Q: The target is a helix-turn-helix domain protein.

Target sequence: MERKTQCDYILDYIMEFGSITTFEAFTEIGCTRLASRICDLKKRGYSFLKQFETRKNRYGQPVSYIRYTLIDKAGENI

Starting minibinder: SEEELERAEKIFLELLKSAKSDEEREKIIYAYFQYDYAASGMGPGDIEAVKLFFKFVAKKKGMSEEEIKKAFGDLAEYVLNQ

Structure prediction before any mutation:
């Protein structure tokens, strides 16, 4: 009831590191439903840039993941 | 729906526990992540990976294609139908 939620942990991670990937949420927080938590955070007023990032593993095979980057509110300081 | 997402999460965790290799585990994880992305309304995701997730579910739970569509709704119907 008074414990931090997964949304709270995700926000803390992003505030510290600038972004979070699906794998990072799973390995670092234990979050299995990052897309749902991002939707929850959007309902709370946060905005995110989503990127499908494709990289090649060490054998040249493509691997895709989603990176969410927190976007500051459009030009507002406070 | 939330019920569908919760069901998928449970089965995903079961699949991880029963994975026999790191390669299989990586496939399960990627497929589930794409399912979660698509089912959460974020966008289409990698539809072939979503199909793969439903194949993992069907095999794990002994479900027919029709049972998958009933359990996972419109996304499953889209992905598994023509």
């Amino acid at each position: 009831m008074e414990r931090k939620t997964q949304c709270d942990y995700i926000l803390d991670y992003i505030m510290e590191f600038g972004s979070i990937t699906t794998f990072e949420a799973f390995t670092e927080i234990g979050c299995t439903r990052l897309a749902s938590r991002i939707c929850d955070l959007k309902k709370r007023g946060y905005s995110f840039l989503k990127q499908f990032e494709t990289r090649k593993n060490r054998y040249g095979q493509p691997v895709s993941y989603i990176r969410y980057t927190l976007i500051d509110k459009a030009g507002e300081n406070i | 729906s939330e019920e569908e997402l919760e069901r998928a999460e449970k089965i995903f965790l079961e699949l991880l526990k029963s994975a026999k290799s790191d390669e299989e585990r990586e496939k399960i994880i990627y497929a589930y992540f794409q399912y979660d992305y698509a089912a959460s309304g974020m966008g289409p995701g990698d539809i072939e990976a979503v199909k793969l997730f439903f194949k993992f579910v069907a095999k794990k739970k002994g479900m027919s294609e029709e049972e998958i569509k009933k359990a996972f709704g419109d996304l499953a119907e889209y992905v598994l139908n023509q």

All structures and binding changes here are computed predictions, unconfirmed by measurement.

Binder F33, in helix 2, packs against target T22, F23 and F26. Would F33Y change binding?

A: Yes, predicted binding is far weaker, with no reliable pose. The site may not accommodate the added hydroxyl.

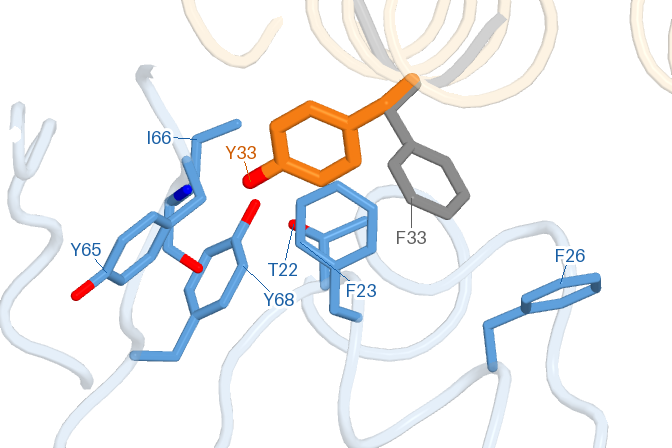
F33Y overlaid on the earlier pose, with the old side chain gray, the new orange, and target residues including T22, F23 and F26 blue. The close-ups each come from a single predicted structure, whose polar contacts are dashed; the text follows the consensus of the predictions, so the two can differ.

Q: Binder Y32, in helix 2, touches target T32 and hydrogen-bonds to its backbone. Does Y32F enhance affinity?

A: Yes, predicted affinity rises greatly, making this the best design so far. The ring loses its hydrogen bond but lies against target T32 and R33, while binder D36 gains a salt bridge to R33. Dropping the hydroxyl may let the helix settle better.

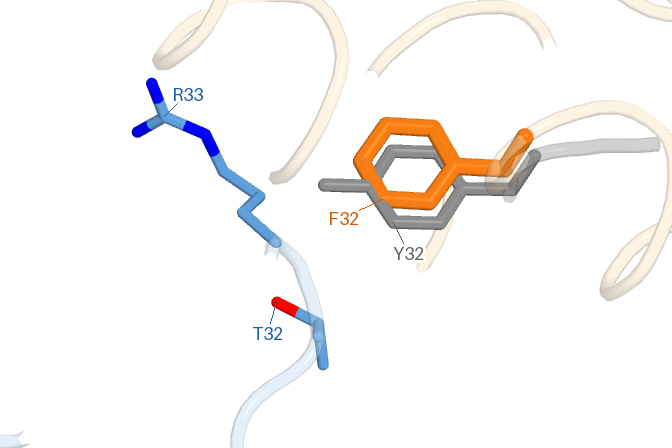
Y32F beside target T32 and R33.

Q: In binder helix 2, K27 grazes target Q61 and S40 rests on target A35. Does K27Y+S40E increase binding, decrease it or leave it unchanged?

A: Predicted binding decreases sharply, although Y27 hydrogen-bonds to target Q61 and E40 to target S36. These added contacts do not explain the loss.

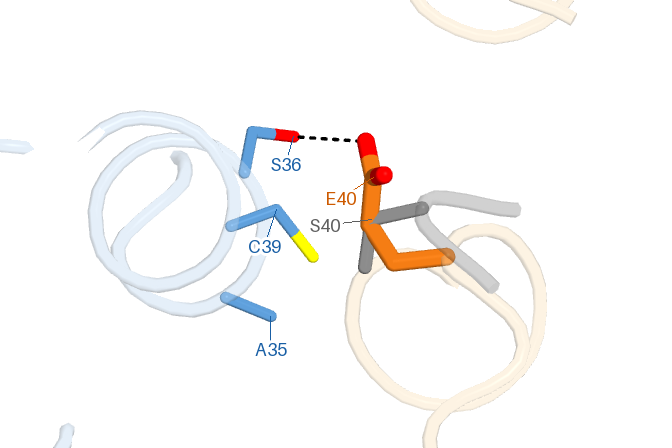
S40E beside target A35, S36 and C39.

Q: Binder E6, in helix 1, brushes target R33. Binder Y37, in helix 2, contacts target A35, F52 and I66 and hydrogen-bonds to K50. Would E6F+Y37I alter binding?

A: Yes, modelled binding is much weaker, and the placement uncertain. Isoleucine lacks tyrosine's reach and hydroxyl, a plausible cause, though E6F may contribute.

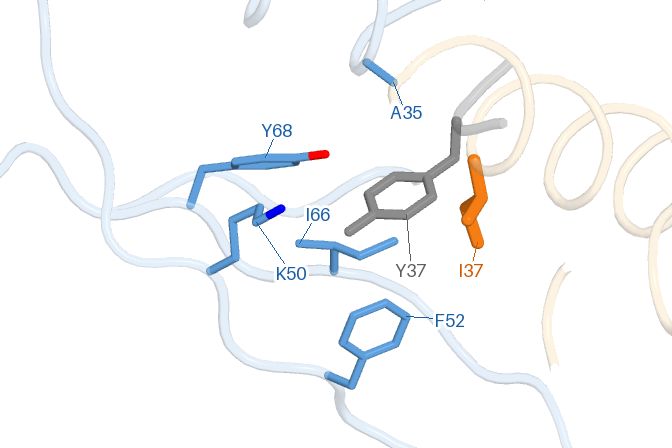
Y37I overlaid on the earlier pose, near target K50, F52 and I66.

Q: Binder E2, in helix 1, forms a salt bridge with target R33, and binder Q34, in helix 2, just reaches target S64. Does E2T+Q34L enhance affinity?

A: No, predicted affinity is greatly diminished, and no dependable complex emerges. Losing the charge pair or the polar glutamine could be responsible.

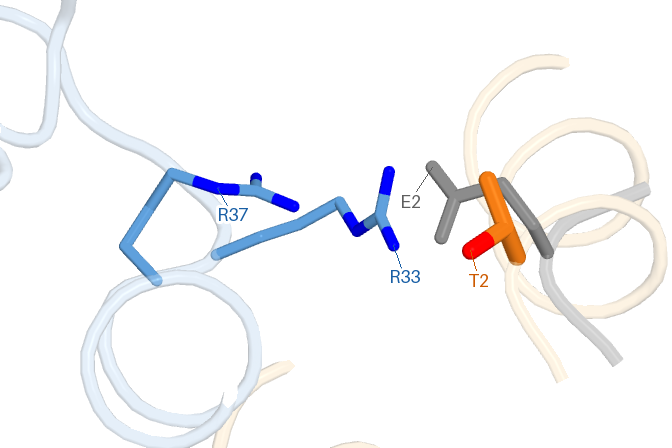
E2T overlaid on the earlier pose, near target R33 and R37.

Q: Binder E77, in helix 5, has no lasting target contact. How would you classify E77K's effect on binding?

A: Essentially unchanged in the prediction, so it is not kept. Lysine does not engage the target either, which probably makes the charge reversal harmless.

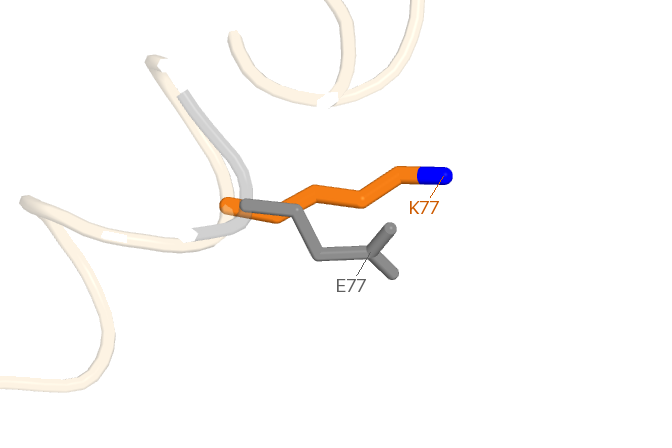
E77K, with no target residue close enough to draw.

Q: Binder F12, in helix 1, touches target T32. Binder D36, in helix 2, pairs with target R33 and hydrogen-bonds to the backbone of target L34, A35 and S36. Would F12L+D36F change binding?

A: Yes, it is predicted to be far weaker, with no settled pose. Phenylalanine cannot replace aspartate's charge or hydrogen bonds, which likely matters, though F12L is not tested alone.

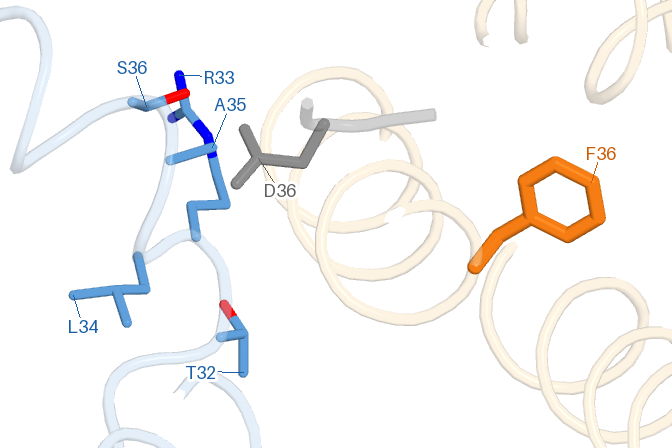
D36F overlaid on the earlier pose, near target R33, L34, A35 and S36.

Q: Binder F33 now contacts target T22, F23, F26 and T32. Does F33K enhance affinity?

A: No, computed affinity falls steeply, and the binder cannot be placed reliably. Burying a charge against this largely hydrophobic patch is probably costly.

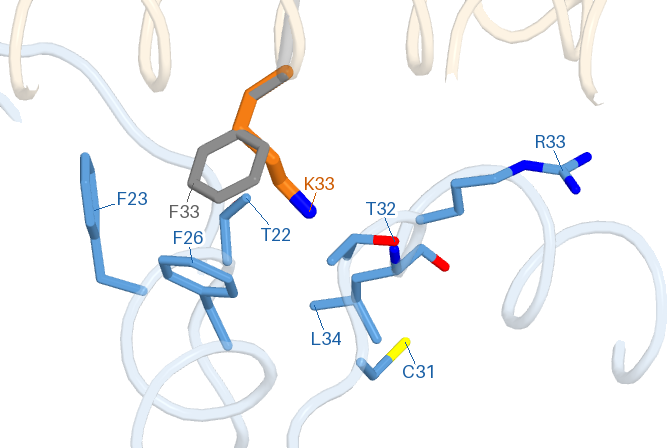
F33K overlaid on the earlier pose, near target T22, F23 and F26.

Q: Binder Y30, in helix 2, lies against target V63 and S64. Binder loop residue M42 touches target I38, C39, K50 and Y68. Does Y30W+M42E increase binding, decrease it or neither?

A: Predicted binding increases, and both mutations carry forward. W30 retains the packing and hydrogen-bonds to target S64, as does binder D46. E42 keeps a backbone hydrogen bond to target K50 and adds salt bridges with target K42 and K50. Either the larger ring or the complementary charge could explain the gain.

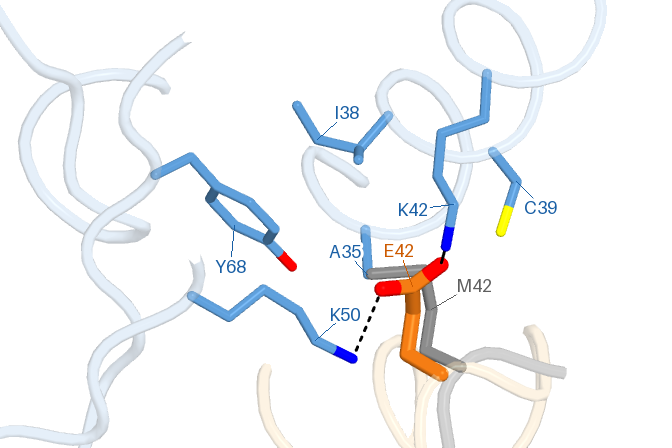
M42E beside target C39, K42 and K50.

Q: Binder I29, in helix 2, touches target F23, while the binder's terminal S1 and helix 4 residue A71 make no steady contact. Would S1G+I29L+A71E alter binding?

A: Yes, modelled binding is stronger, giving a new best design so far. L29 meets target F26 instead, while G1 and E71 stay off the interface. Leucine may fit better, but its contribution is not isolated.

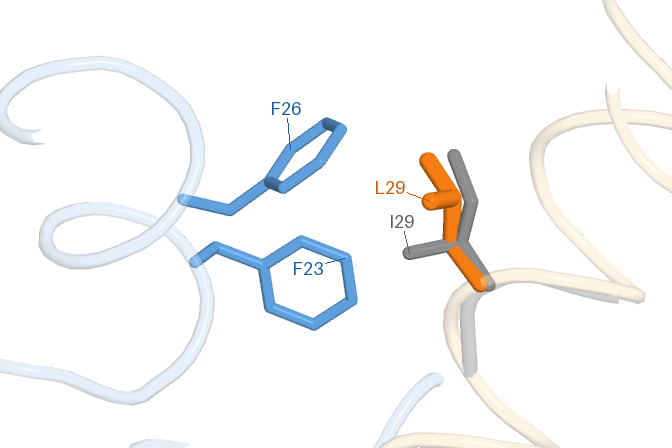
I29L beside target F23 and F26.

Q: Binder E9, in helix 1, hydrogen-bonds to target T32 and pairs with R33. Binder D22, in helix 2, skims target Y59. Does E9K+D22N enhance affinity?

A: No, expected affinity is much lower, without a trustworthy pose. Lysine probably turns attraction to target R33 into repulsion, though D22N may also matter.

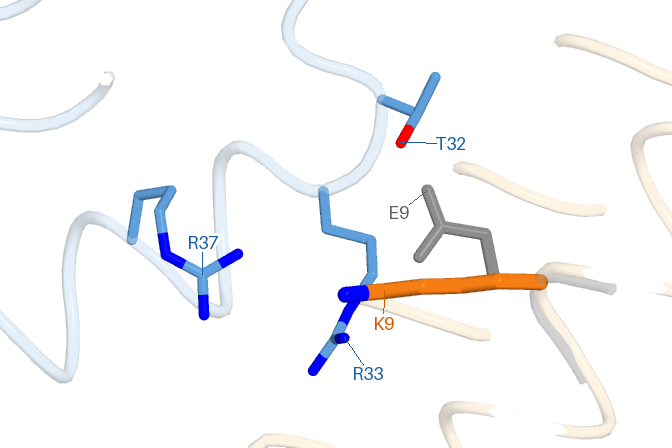
E9K overlaid on the earlier pose, near target T32, R33 and R37.

Q: Binder L29 rests against target F26. Is binding increased, decreased or unchanged by L29F?

A: Greatly decreased, the prediction says. F29 still touches target F26, so contacts alone give no explanation. The ring may be too bulky.

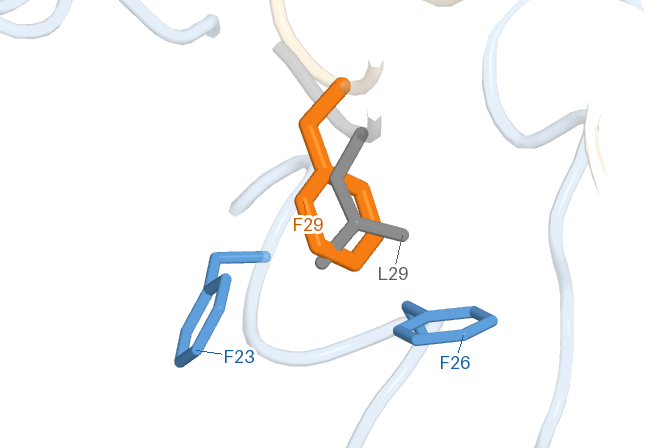
L29F beside target F23 and F26.

Q: Binder K27 grazes target Q61, and binder K60, in helix 3, has no stable contact. Would K27R+K60E change binding?

A: Yes, predicted binding is stronger, and both are kept. R27 only brushes target Q61 and P62, and E60 stays unengaged. Binder W30 gains a hydrogen bond to the target's S64 backbone, so the benefit may be indirect.

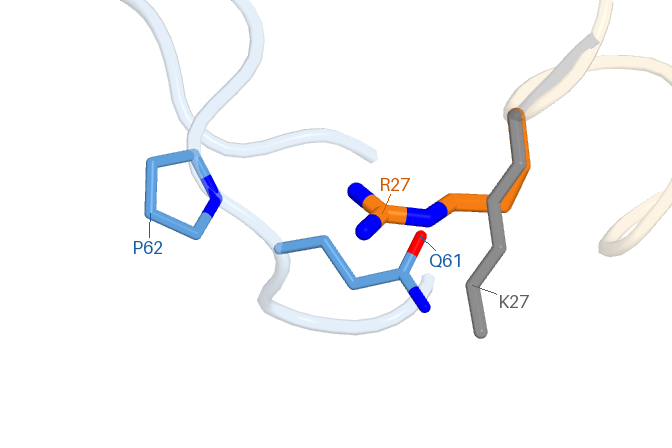
K27R beside target Q61 and P62.

Q: Binder F33 still sits against target T22, F23, F26 and T32. Does F33Y enhance affinity over the best design so far?

A: No, predicted affinity is greatly diminished. Y33 keeps those partners, so the contacts do not account for it. Burying the hydroxyl may be unfavorable.

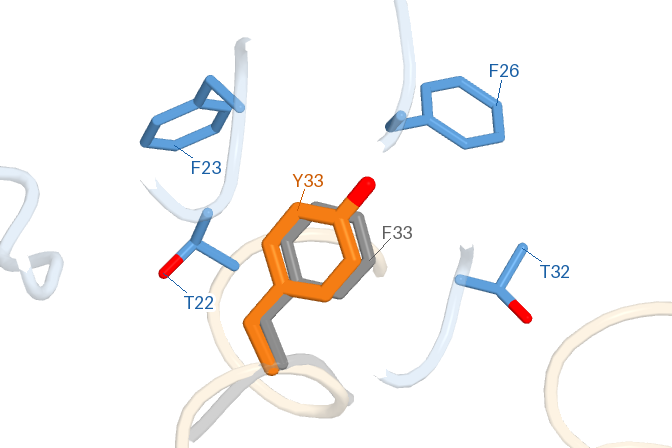
F33Y beside target T22, F23, F26 and T32.

Q: Binder L5, in helix 1, skims target R33 and S36. In binder helix 2, E26 hydrogen-bonds to target N57, pairs with R58 and touches Y59, while binder F32 contacts target T32 and R33. How would you classify the effect of L5I+E26I+F32L?

A: A large predicted decrease, with the pose unresolved. Losing glutamate's polar bonds or the aromatic packing could each contribute.

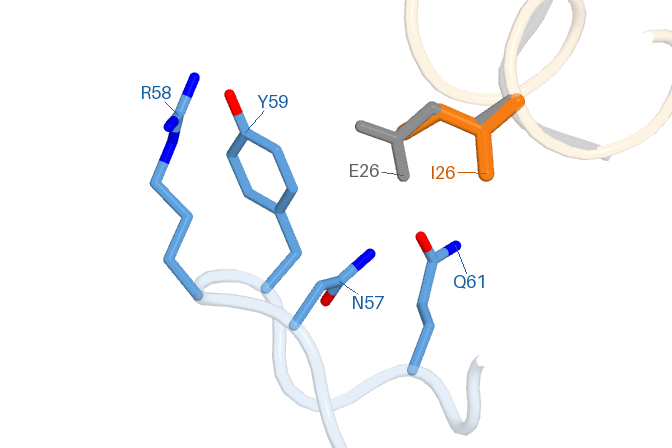
E26I with target N57, R58 and Y59.

Q: Binder E9 bonds with target T32 and R33, and binder F33 contacts target T22, F23, F26 and T32. Would E9D+F33Y alter binding?

A: Yes, computed binding is far weaker. The shorter D9 hardly reaches target R33, and Y33 retains only target T22 and F23. Binder L29 also loses target F26. Since F33Y alone fares badly, the cost of E9D is uncertain.

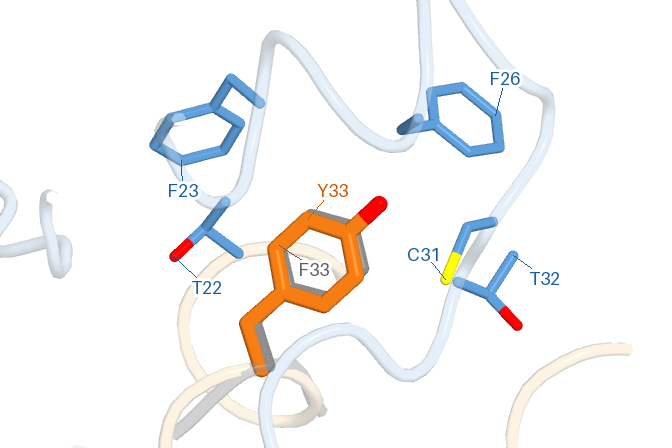
F33Y beside target T22, F23, F26 and T32.

Q: Which design is best overall?

A: The one carrying S1G+K27R+I29L+Y30W+Y32F+M42E+K60E+A71E, predicted to bind far more strongly than the start, with a confidently modelled interface.

Its sequence: GEEELERAEKIFLELLKSAKSDEERERILWAFFQYDYAASGEGPGDIEAVKLFFKFVAKEKGMSEEEIKKEFGDLAEYVLNQ

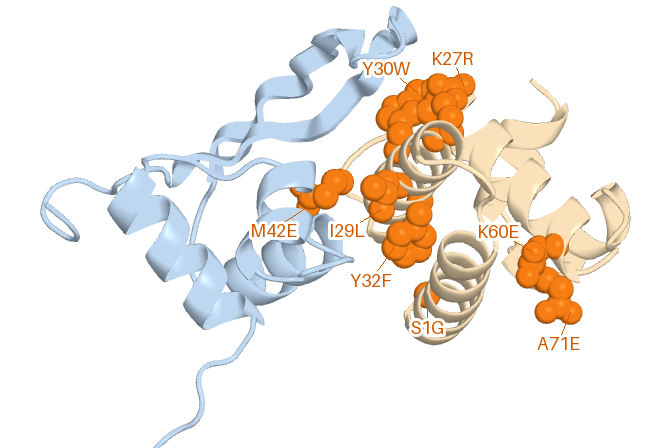
The final complex, with the target pale blue, the binder pale orange and changed side chains as orange spheres.

Q: What does this target want from a binder?

A: The predictions favor a hydrophobic center on binder helix 2: phenylalanine at 33 against target F23 and F26, phenylalanine at 32 against target T32 and R33, and an aliphatic residue such as leucine at 29. Nearby, they favor rings that also hydrogen-bond, with binder W30 meeting target S64 and binder Y37 meeting target K50.

Around that center, acidic side chains match the target's positive charges. Binder E2, E9 and D36 pair with target R33, binder E26 with target R58, and binder E42 with target K42 and K50. Support for these acids, and for W30 and Y37, comes from combined mutations, so their individual value is less certain.

The predictions argue against tyrosine or lysine at binder position 33, tyrosine at 32, phenylalanine at 29, and combinations that strip away those salt bridges.